Engineer: A protein loop mixes exposed backbone with polar and greasy side chains, and a binder has to repay the cost of stripping water from it. That is the problem at this loop-rich site on the Cupin 2 conserved barrel domain-containing protein.

The target sequence: MPDTSEHAHSHSTLAFGRLYADEAGESHFGALSMEMTERSFAPPAPAFWVSPMSEAARQGFLVVPAGWVGDLHPSPARMWIIVLDGEMEFQASDGERRSLVPGSALLLEDTTGKGHRSHVVGGLVATLAMVQMPAYSS

The starting 90-residue minibinder: ASAIIYLKDLDRGEVQMAFLPEDEDAPIDVEEDDETGDVTATVEISADFLRDNFGPLEDGLYEALVFVLYENNDGNKRSKFVSAEIEIRN

Structure prediction before any mutation:
Amino acid sequence: MPDTSEHAHSHSTLAFGRLYADEAGESHFGALSMEMTERSFAPPAPAFWVSPMSEAARQGFLVVPAGWVGDLHPSPARMWIIVLDGEMEFQASDGERRSLVPGSALLLEDTTGKGHRSHVVGGLVATLAMVQMPAYSS
Amino acid sequence: ASAIIYLKDLDRGEVQMAFLPEDEDAPIDVEEDDETGDVTATVEISADFLRDNFGPLEDGLYEALVFVLYENNDGNKRSKFVSAEIEIRN
Repeated sequence: MPDTSEHAHSHSTLAFGRLYADEAGESHFGALSMEMTERSFAPPAPAFWVSPMSEAARQGFLVVPAGWVGDLHPSPARMWIIVLDGEMEFQASDGERRSLVPGSALLLEDTTGKGHRSHVVGGLVATLAMVQMPAYSS
Repeated sequence: ASAIIYLKDLDRGEVQMAFLPEDEDAPIDVEEDDETGDVTATVEISADFLRDNFGPLEDGLYEALVFVLYENNDGNKRSKFVSAEIEIRN
């Protein structure tokens, strides 16, 4: 069994899934990596590892009913979906599926093309945080 | 039925959102074919509707992305997506 004590000190990269559209309008799952930087926010307290900061247009929380099934659609804007409780499944138009459980985050970037489907897994409600990014997020 | 409406400004890239709660006066019609299960959703989008939900809009080209939230004939919760391109000329 590997000893992970040294690796617990380093959070130089944080990775999430993302959903994007290709030039043909098909959506796919990909990955997003964030470089984390050690920052001293409140000396003499220990530093934190912090992602690049970015602006958000709006944020909110959604309670998605048990049994919910969402129709195929593009994402209206770039947005983060973070699962706080329950489980969602997203399906890209290429057929790949991804389950999101509590603690999962997915960046929706399929703002053109066919988009994706989604549904609540199981008989339980899903609770999500949503962060909409600015339109020109460049 | 209720709806979530995103209004995407295709010239400037801004995206606004409004929630249209369930109301007998809401401009939403959902029909489900009992035999096939096919669902048709119609949302009326007028200038007054846009102003009431999004405030004054600049001239330009917009896309309305509408997520109609309904309960099907079996009592299950579903959404139906419809969209339209809209040009605003003040």

Analyst: Every structure and outcome here is predicted, and none is measured. The starting binder, our first working design, has no reliable docked position. All replacements are in the binder.

Engineer: Could Y6R+R12E+E14M+F81Y cost the binder some grip?

Analyst: Yes, the predicted grip loosens. These changes span three strands and a loop, but neither design docks convincingly, so no contact explains the decline.

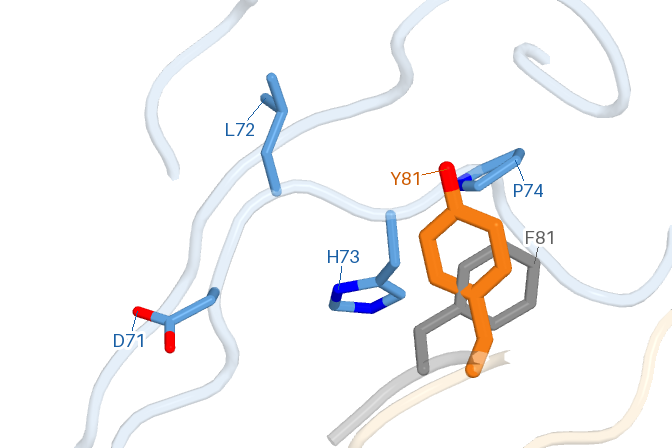
F81Y near target D71, L72, H73 and P74, with the old side chain gray, the new one orange and target residues blue. Only one of the repeated predictions is pictured each time, with dashes for its possible hydrogen bonds; the text goes by what most predictions agree on, which may be fewer bonds.

Engineer: Does R78Y+F81Y bring stronger binding?

Analyst: No, modelled binding weakens. Strand 6 trades a positive charge for a ring and gains a hydroxyl at 81. Its placement remains uncertain, as does the cause.

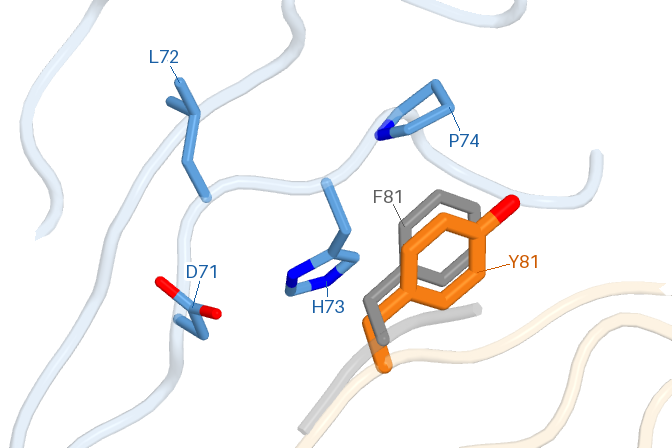
F81Y beside target D71, L72, H73 and P74.

Engineer: Is S79Q a gain or a loss?

Analyst: Seemingly a wash in the prediction, so it is not kept. Contacts do emerge: glutamine on strand 6 lies against target W68 and G70, hydrogen-bonds to H73 and pairs its backbone with V69 and D71. They bring no clear advantage here.

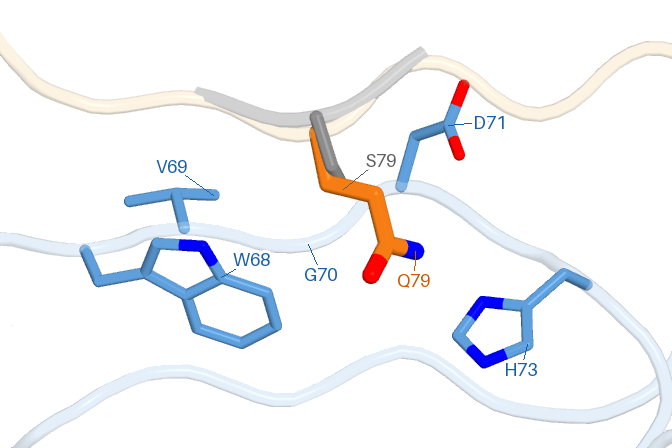
S79Q with target W68, V69, G70, D71 and H73.

Engineer: Is the binder improved by Y6F+K8R+Q16E+L65F?

Analyst: It appears so in the model, and this becomes the working design. It now has a defined position. On strand 1, F6 rests on target P76, while R8 hydrogen-bonds to the backbone of target P76 and T111. E16 on strand 2 forms a salt bridge with target R58, and F65 on strand 5 covers target P74 and P76. Aromatic faces suit proline rings, though no single replacement can take the credit.

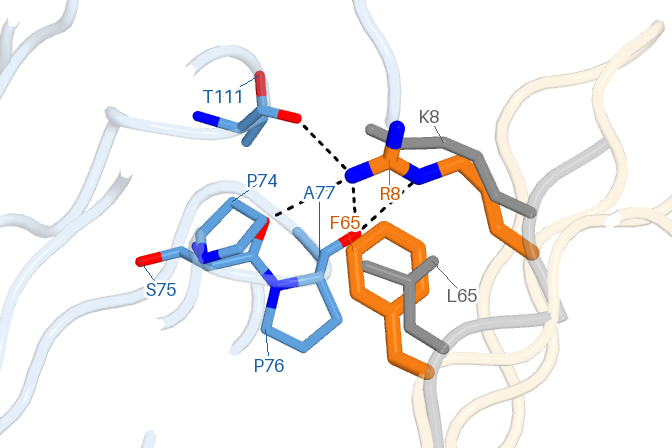
K8R and L65F with target P74, S75, P76 and T111.

Engineer: Compared with the working design, does F6Y+R12M bind better?

Analyst: No, computed binding is on a par, and the pair is dropped. Either ring at 6 sits against target P76, while loop position 12 only grazes the target near A135.

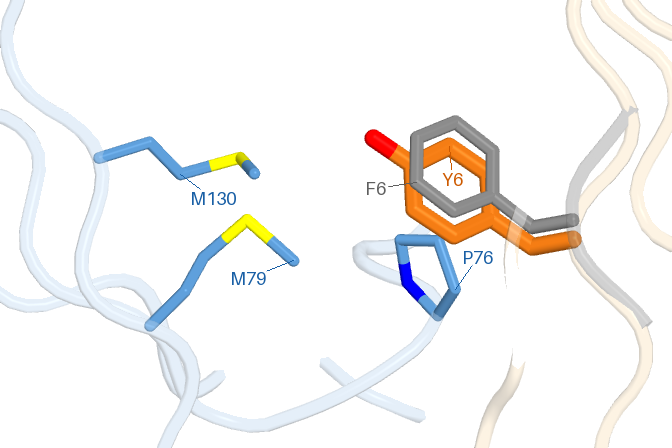
F6Y near target P76, M79 and M130.

Engineer: Is R8Y expected to increase affinity?

Analyst: No, a large decrease is expected. Arginine's hydrogen bonds to the backbone of target P76 and T111 go, along with any dependable docking. Tyrosine probably cannot stand in for a guanidinium group that donates to several carbonyls.

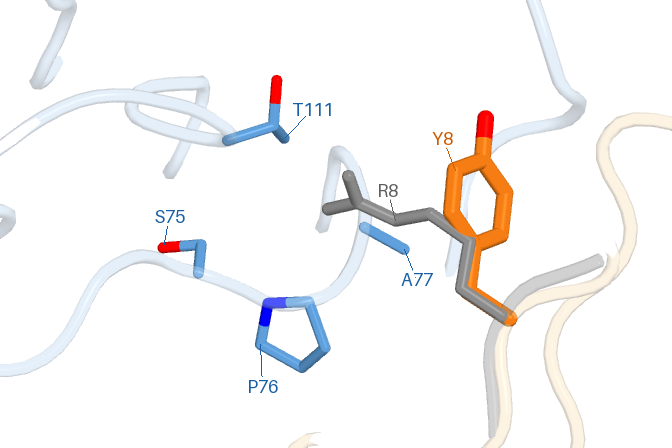
R8Y, laid onto the earlier design's pose, near target S75, P76 and T111.

Engineer: Could E16G+F65Y loosen the grip?

Analyst: Yes, the predicted grip loosens sharply, and the binder has no settled position. Glycine removes the salt bridge to target R58 and may destabilize its strand, while tyrosine adds a hydroxyl to the ring that covered target P74 and P76. Either could be responsible.

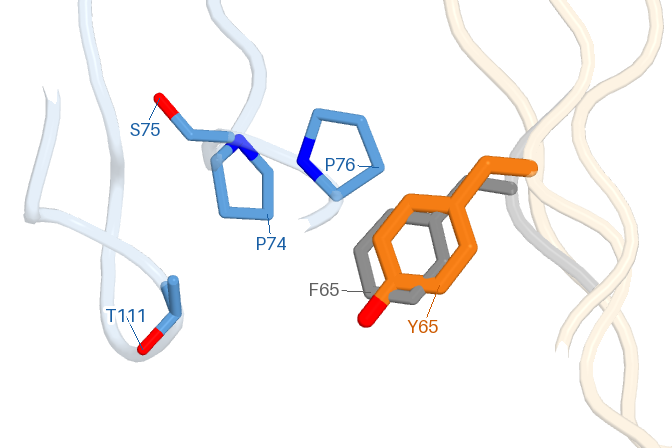
F65Y near target P74, S75, P76 and T111.

Engineer: Does R8N bring stronger binding?

Analyst: No, modelled binding weakens greatly, and docking again becomes uncertain. Asparagine can donate hydrogen bonds, but it is short and neutral. With the tyrosine result, this suggests that the target backbone at P76 and T111 calls for arginine's reach and charged tip.

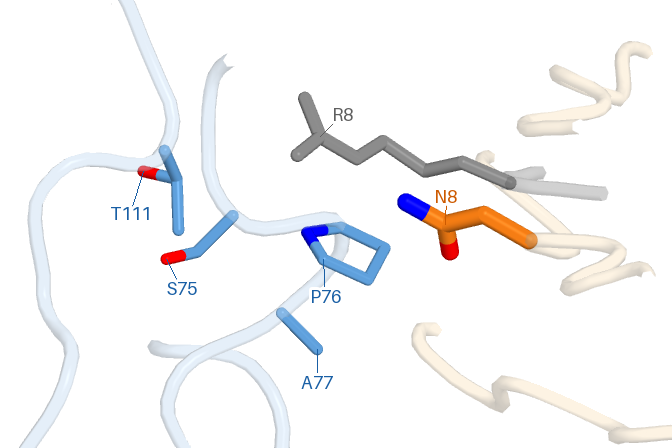
R8N near target S75, P76 and T111.

Engineer: Is V15M a gain or a loss?

Analyst: Seemingly a loss, by prediction. Valine on strand 2 nestles against target P76 and A77, with a backbone-mediated hydrogen bond to Q132. With methionine no reliable complex emerges, perhaps because the longer chain crowds a small space.

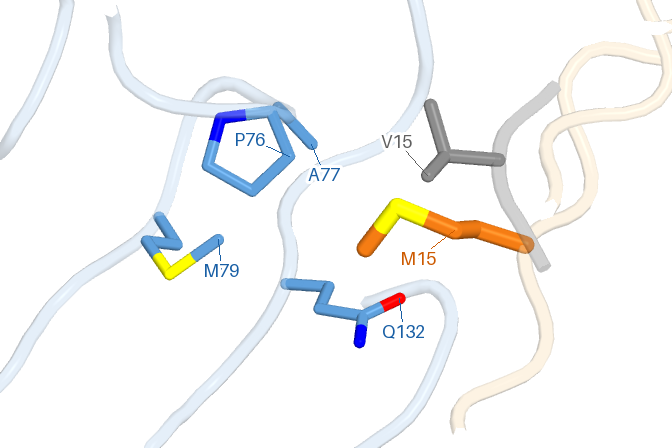
V15M near target P76, A77 and Q132.

Engineer: Is the binder improved by R8K+S79H+K80Y+F81E?

Analyst: It appears not; computed binding worsens badly, and no trustworthy placement remains. Besides losing R8, the variant alters three engaged residues of strand 6. S79 contacted target W68, V69 and D71, K80 formed a salt bridge with D71, and F81 lay against H73 and P74. Glutamate might also repel target D71, but the blame cannot be divided.

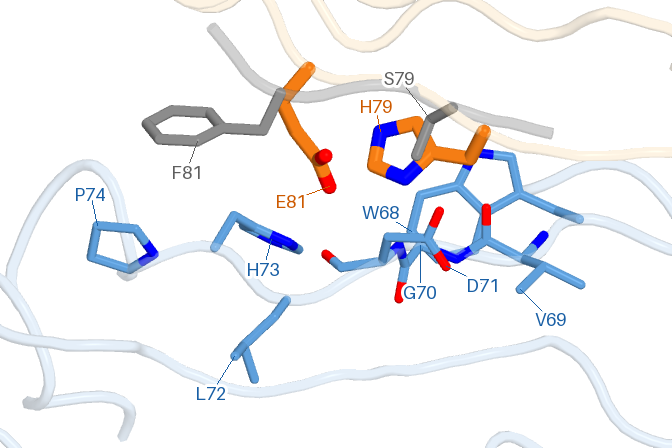
S79H and F81E along the target loop from W68 to P74.

Engineer: Compared with the present working design, does S79Q bind better?

Analyst: Yes, predicted binding improves, and it is carried forward. Serine already touched target W68 and paired its backbone with V69. Glutamine keeps both, adds packing on G70 and bonds backbone to backbone with D71. Binder V15 also gains a hydrogen bond to target R58, and binder R78 one to G67. This replacement made no difference earlier, so it may pay only once other anchors are present.

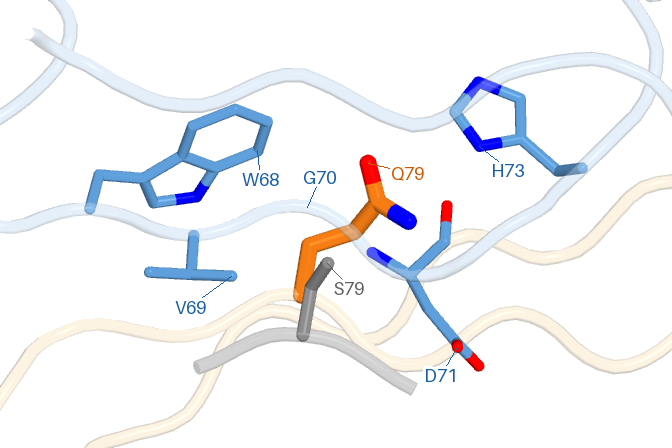
S79Q with target W68, V69, G70 and D71.

Engineer: Is K77P expected to increase affinity?

Analyst: Yes, a large increase is expected, and it joins the working design. Lysine on strand 6 leaned on target P65 and W68. Proline retains those contacts, adds G67 and forms a backbone hydrogen bond with V69. Its rigid ring plausibly holds the strand in a shape that fits the loop. Binder Q79 gains a hydrogen bond to target D71, although K80 loses its salt bridge there.

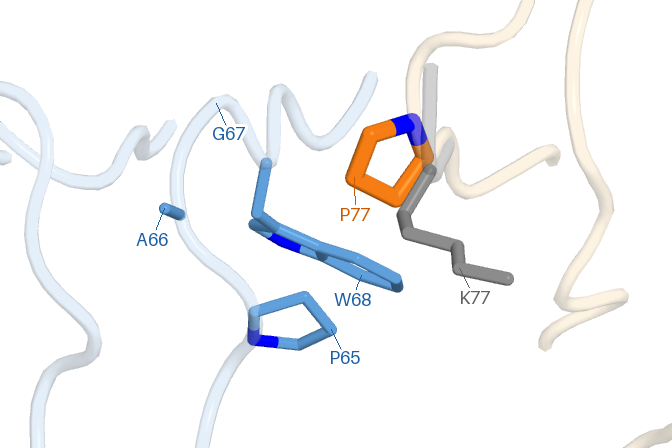
K77P with target P65, A66, G67 and W68.

Engineer: Could I45L cost some grip?

Analyst: No, the modelled grip stays about as before, and isoleucine remains. Neither residue in this binder loop makes lasting contact with the target.

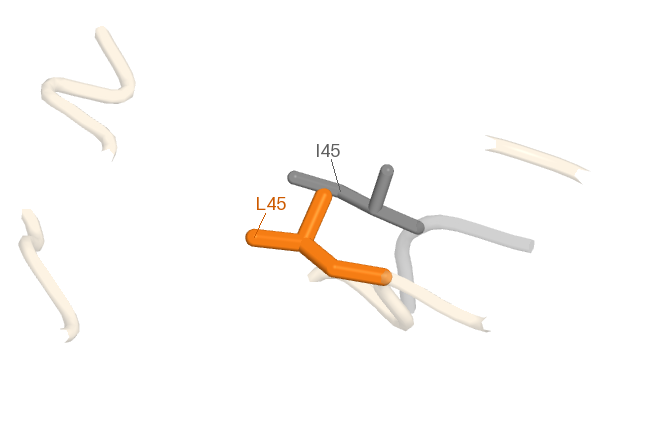
I45L, with no target residue close enough to draw.

Engineer: Does R78L+Q79Y bring stronger binding?

Analyst: No, predicted binding weakens greatly, leaving no credible docking. Binder R78 hydrogen-bonded to the backbone of target G67 and lay against V69, while Q79 hydrogen-bonded to D71 and H73. Leucine has no side-chain donor and tyrosine may be too bulky, but their effects are not separated.

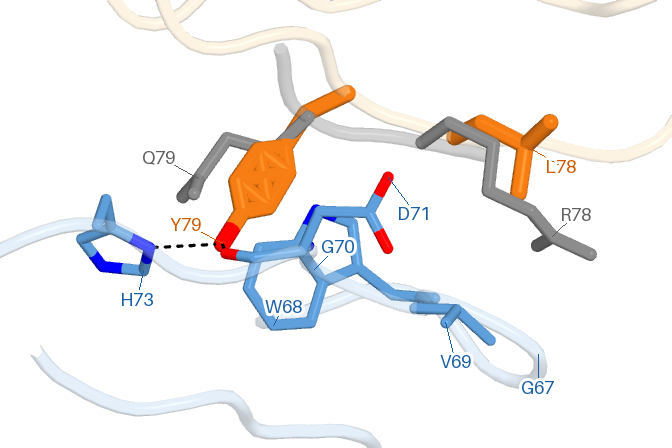
R78L and Q79Y along the target loop from G67 to H73.

Engineer: Is V15I+M17Q a gain or a loss?

Analyst: Seemingly a heavy loss in the model. Isoleucine still meets target A77, but gives up valine's contact with P76 and its hydrogen bonds to R58 and Q132. Methionine at 17 lay against target R58, which glutamine hardly reaches. Binder R8 and Q79 also lose hydrogen bonds. Crowding at 15 would fit the V15M result, though M17Q may contribute.

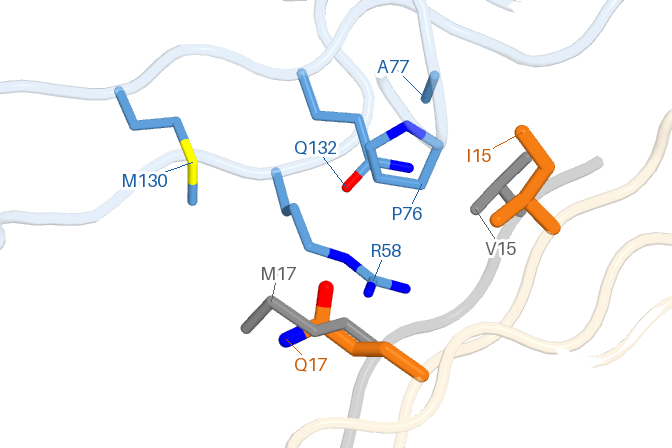
V15I and M17Q near target R58, P76, A77 and Q132.

Engineer: Is the binder improved by E16K+L69Q?

Analyst: It appears not; computed binding hardly changes, and neither is kept. Lysine forfeits the salt bridge to target R58, while position 69 on strand 5 trades packing on target W68 for a hydrogen bond. Binder K80 regains its salt bridge with target D71, and Q79 loses its side-chain bonds to D71 and H73. These changes may cancel, but the bridge to R58 looks dispensable here.

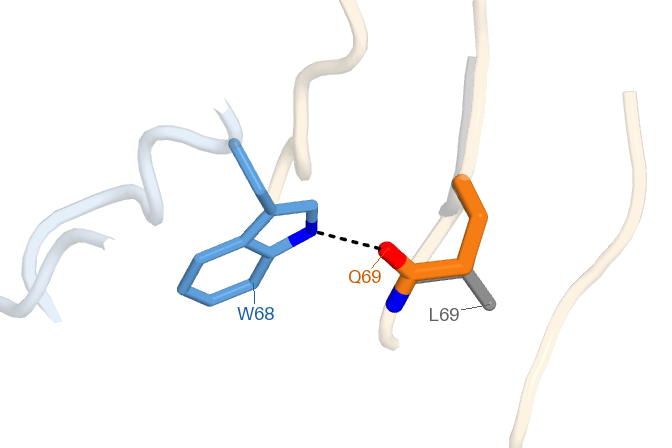
L69Q beside target W68.

Engineer: Compared with the working design, does E24P bind better?

Analyst: No, predicted binding is on a par, so glutamate stays. This binder loop position has no steady partner on the target with either residue.

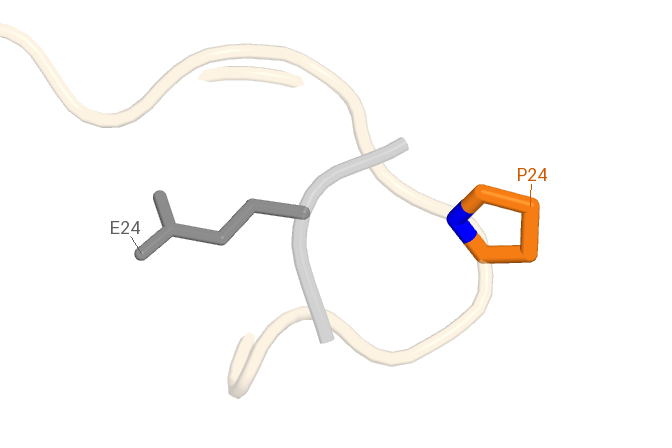
E24P, with the old binder laid onto the new pose and no target residue close enough to draw.

Engineer: Is L69N+F81Y expected to increase affinity?

Analyst: Yes, an increase is expected, and both are kept. Asparagine largely withdraws from target W68. Tyrosine preserves phenylalanine's contacts with target H73 and P74 and its backbone-mediated bond to D71, and now packs against D71 too. Binder K80 recovers its salt bridge to D71, while Q79 loses its G70 contact and side-chain hydrogen bonds. Neither replacement is tried alone, so the credit stays with the pair.

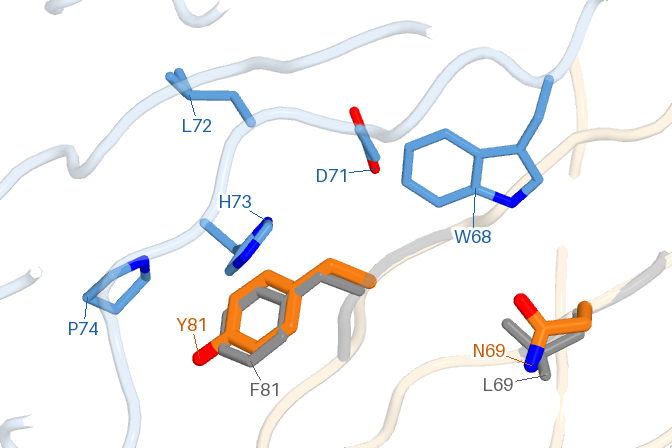
L69N and F81Y with target W68, D71, H73 and P74.

Engineer: Which design is best overall?

Analyst: That one, carrying Y6F+K8R+Q16E+L65F+L69N+K77P+S79Q+F81Y. It is predicted to bind far better than the start, with a confidently modelled interface.

Its sequence: ASAIIFLRDLDRGEVEMAFLPEDEDAPIDVEEDDETGDVTATVEISADFLRDNFGPLEDGLYEAFVFVNYENNDGNPRQKYVSAEIEIRN

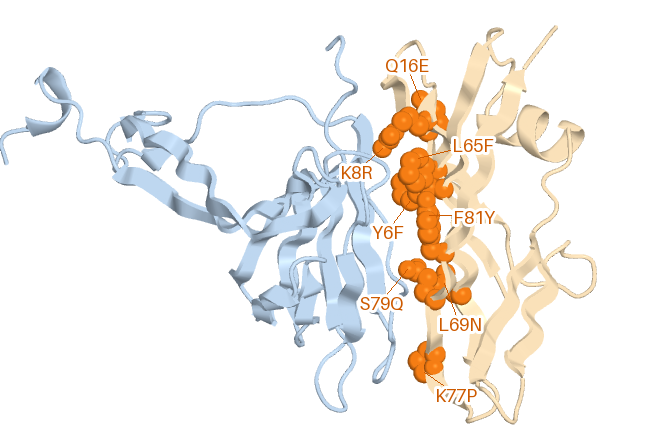
The whole final complex, with the target pale blue, the binder pale orange and side chains that differ from the start as orange spheres.

Engineer: What does this target want from a binder?

Analyst: The predictions favor a strand running along the target loop from G67 to D71, with rigid proline at binder position 77, arginine at 78 and glutamine at 79, followed by lysine and an aromatic ring near target D71. They favor binder aromatics at 6, 65, 67 and 81 over target H73, P74 and P76, and arginine at 8 reaching the backbone of target S75, P76 and T111. Compact valine suits binder position 15, with methionine at 17 against target R58, while the neighboring salt bridge from 16 seems negotiable.

They disfavor replacing binder R8, enlarging V15, and the combinations that strip the polar side chains from 78 and 79 or remove the ring at 81. The changes tried at binder loop positions 24 and 45 offer no predicted benefit.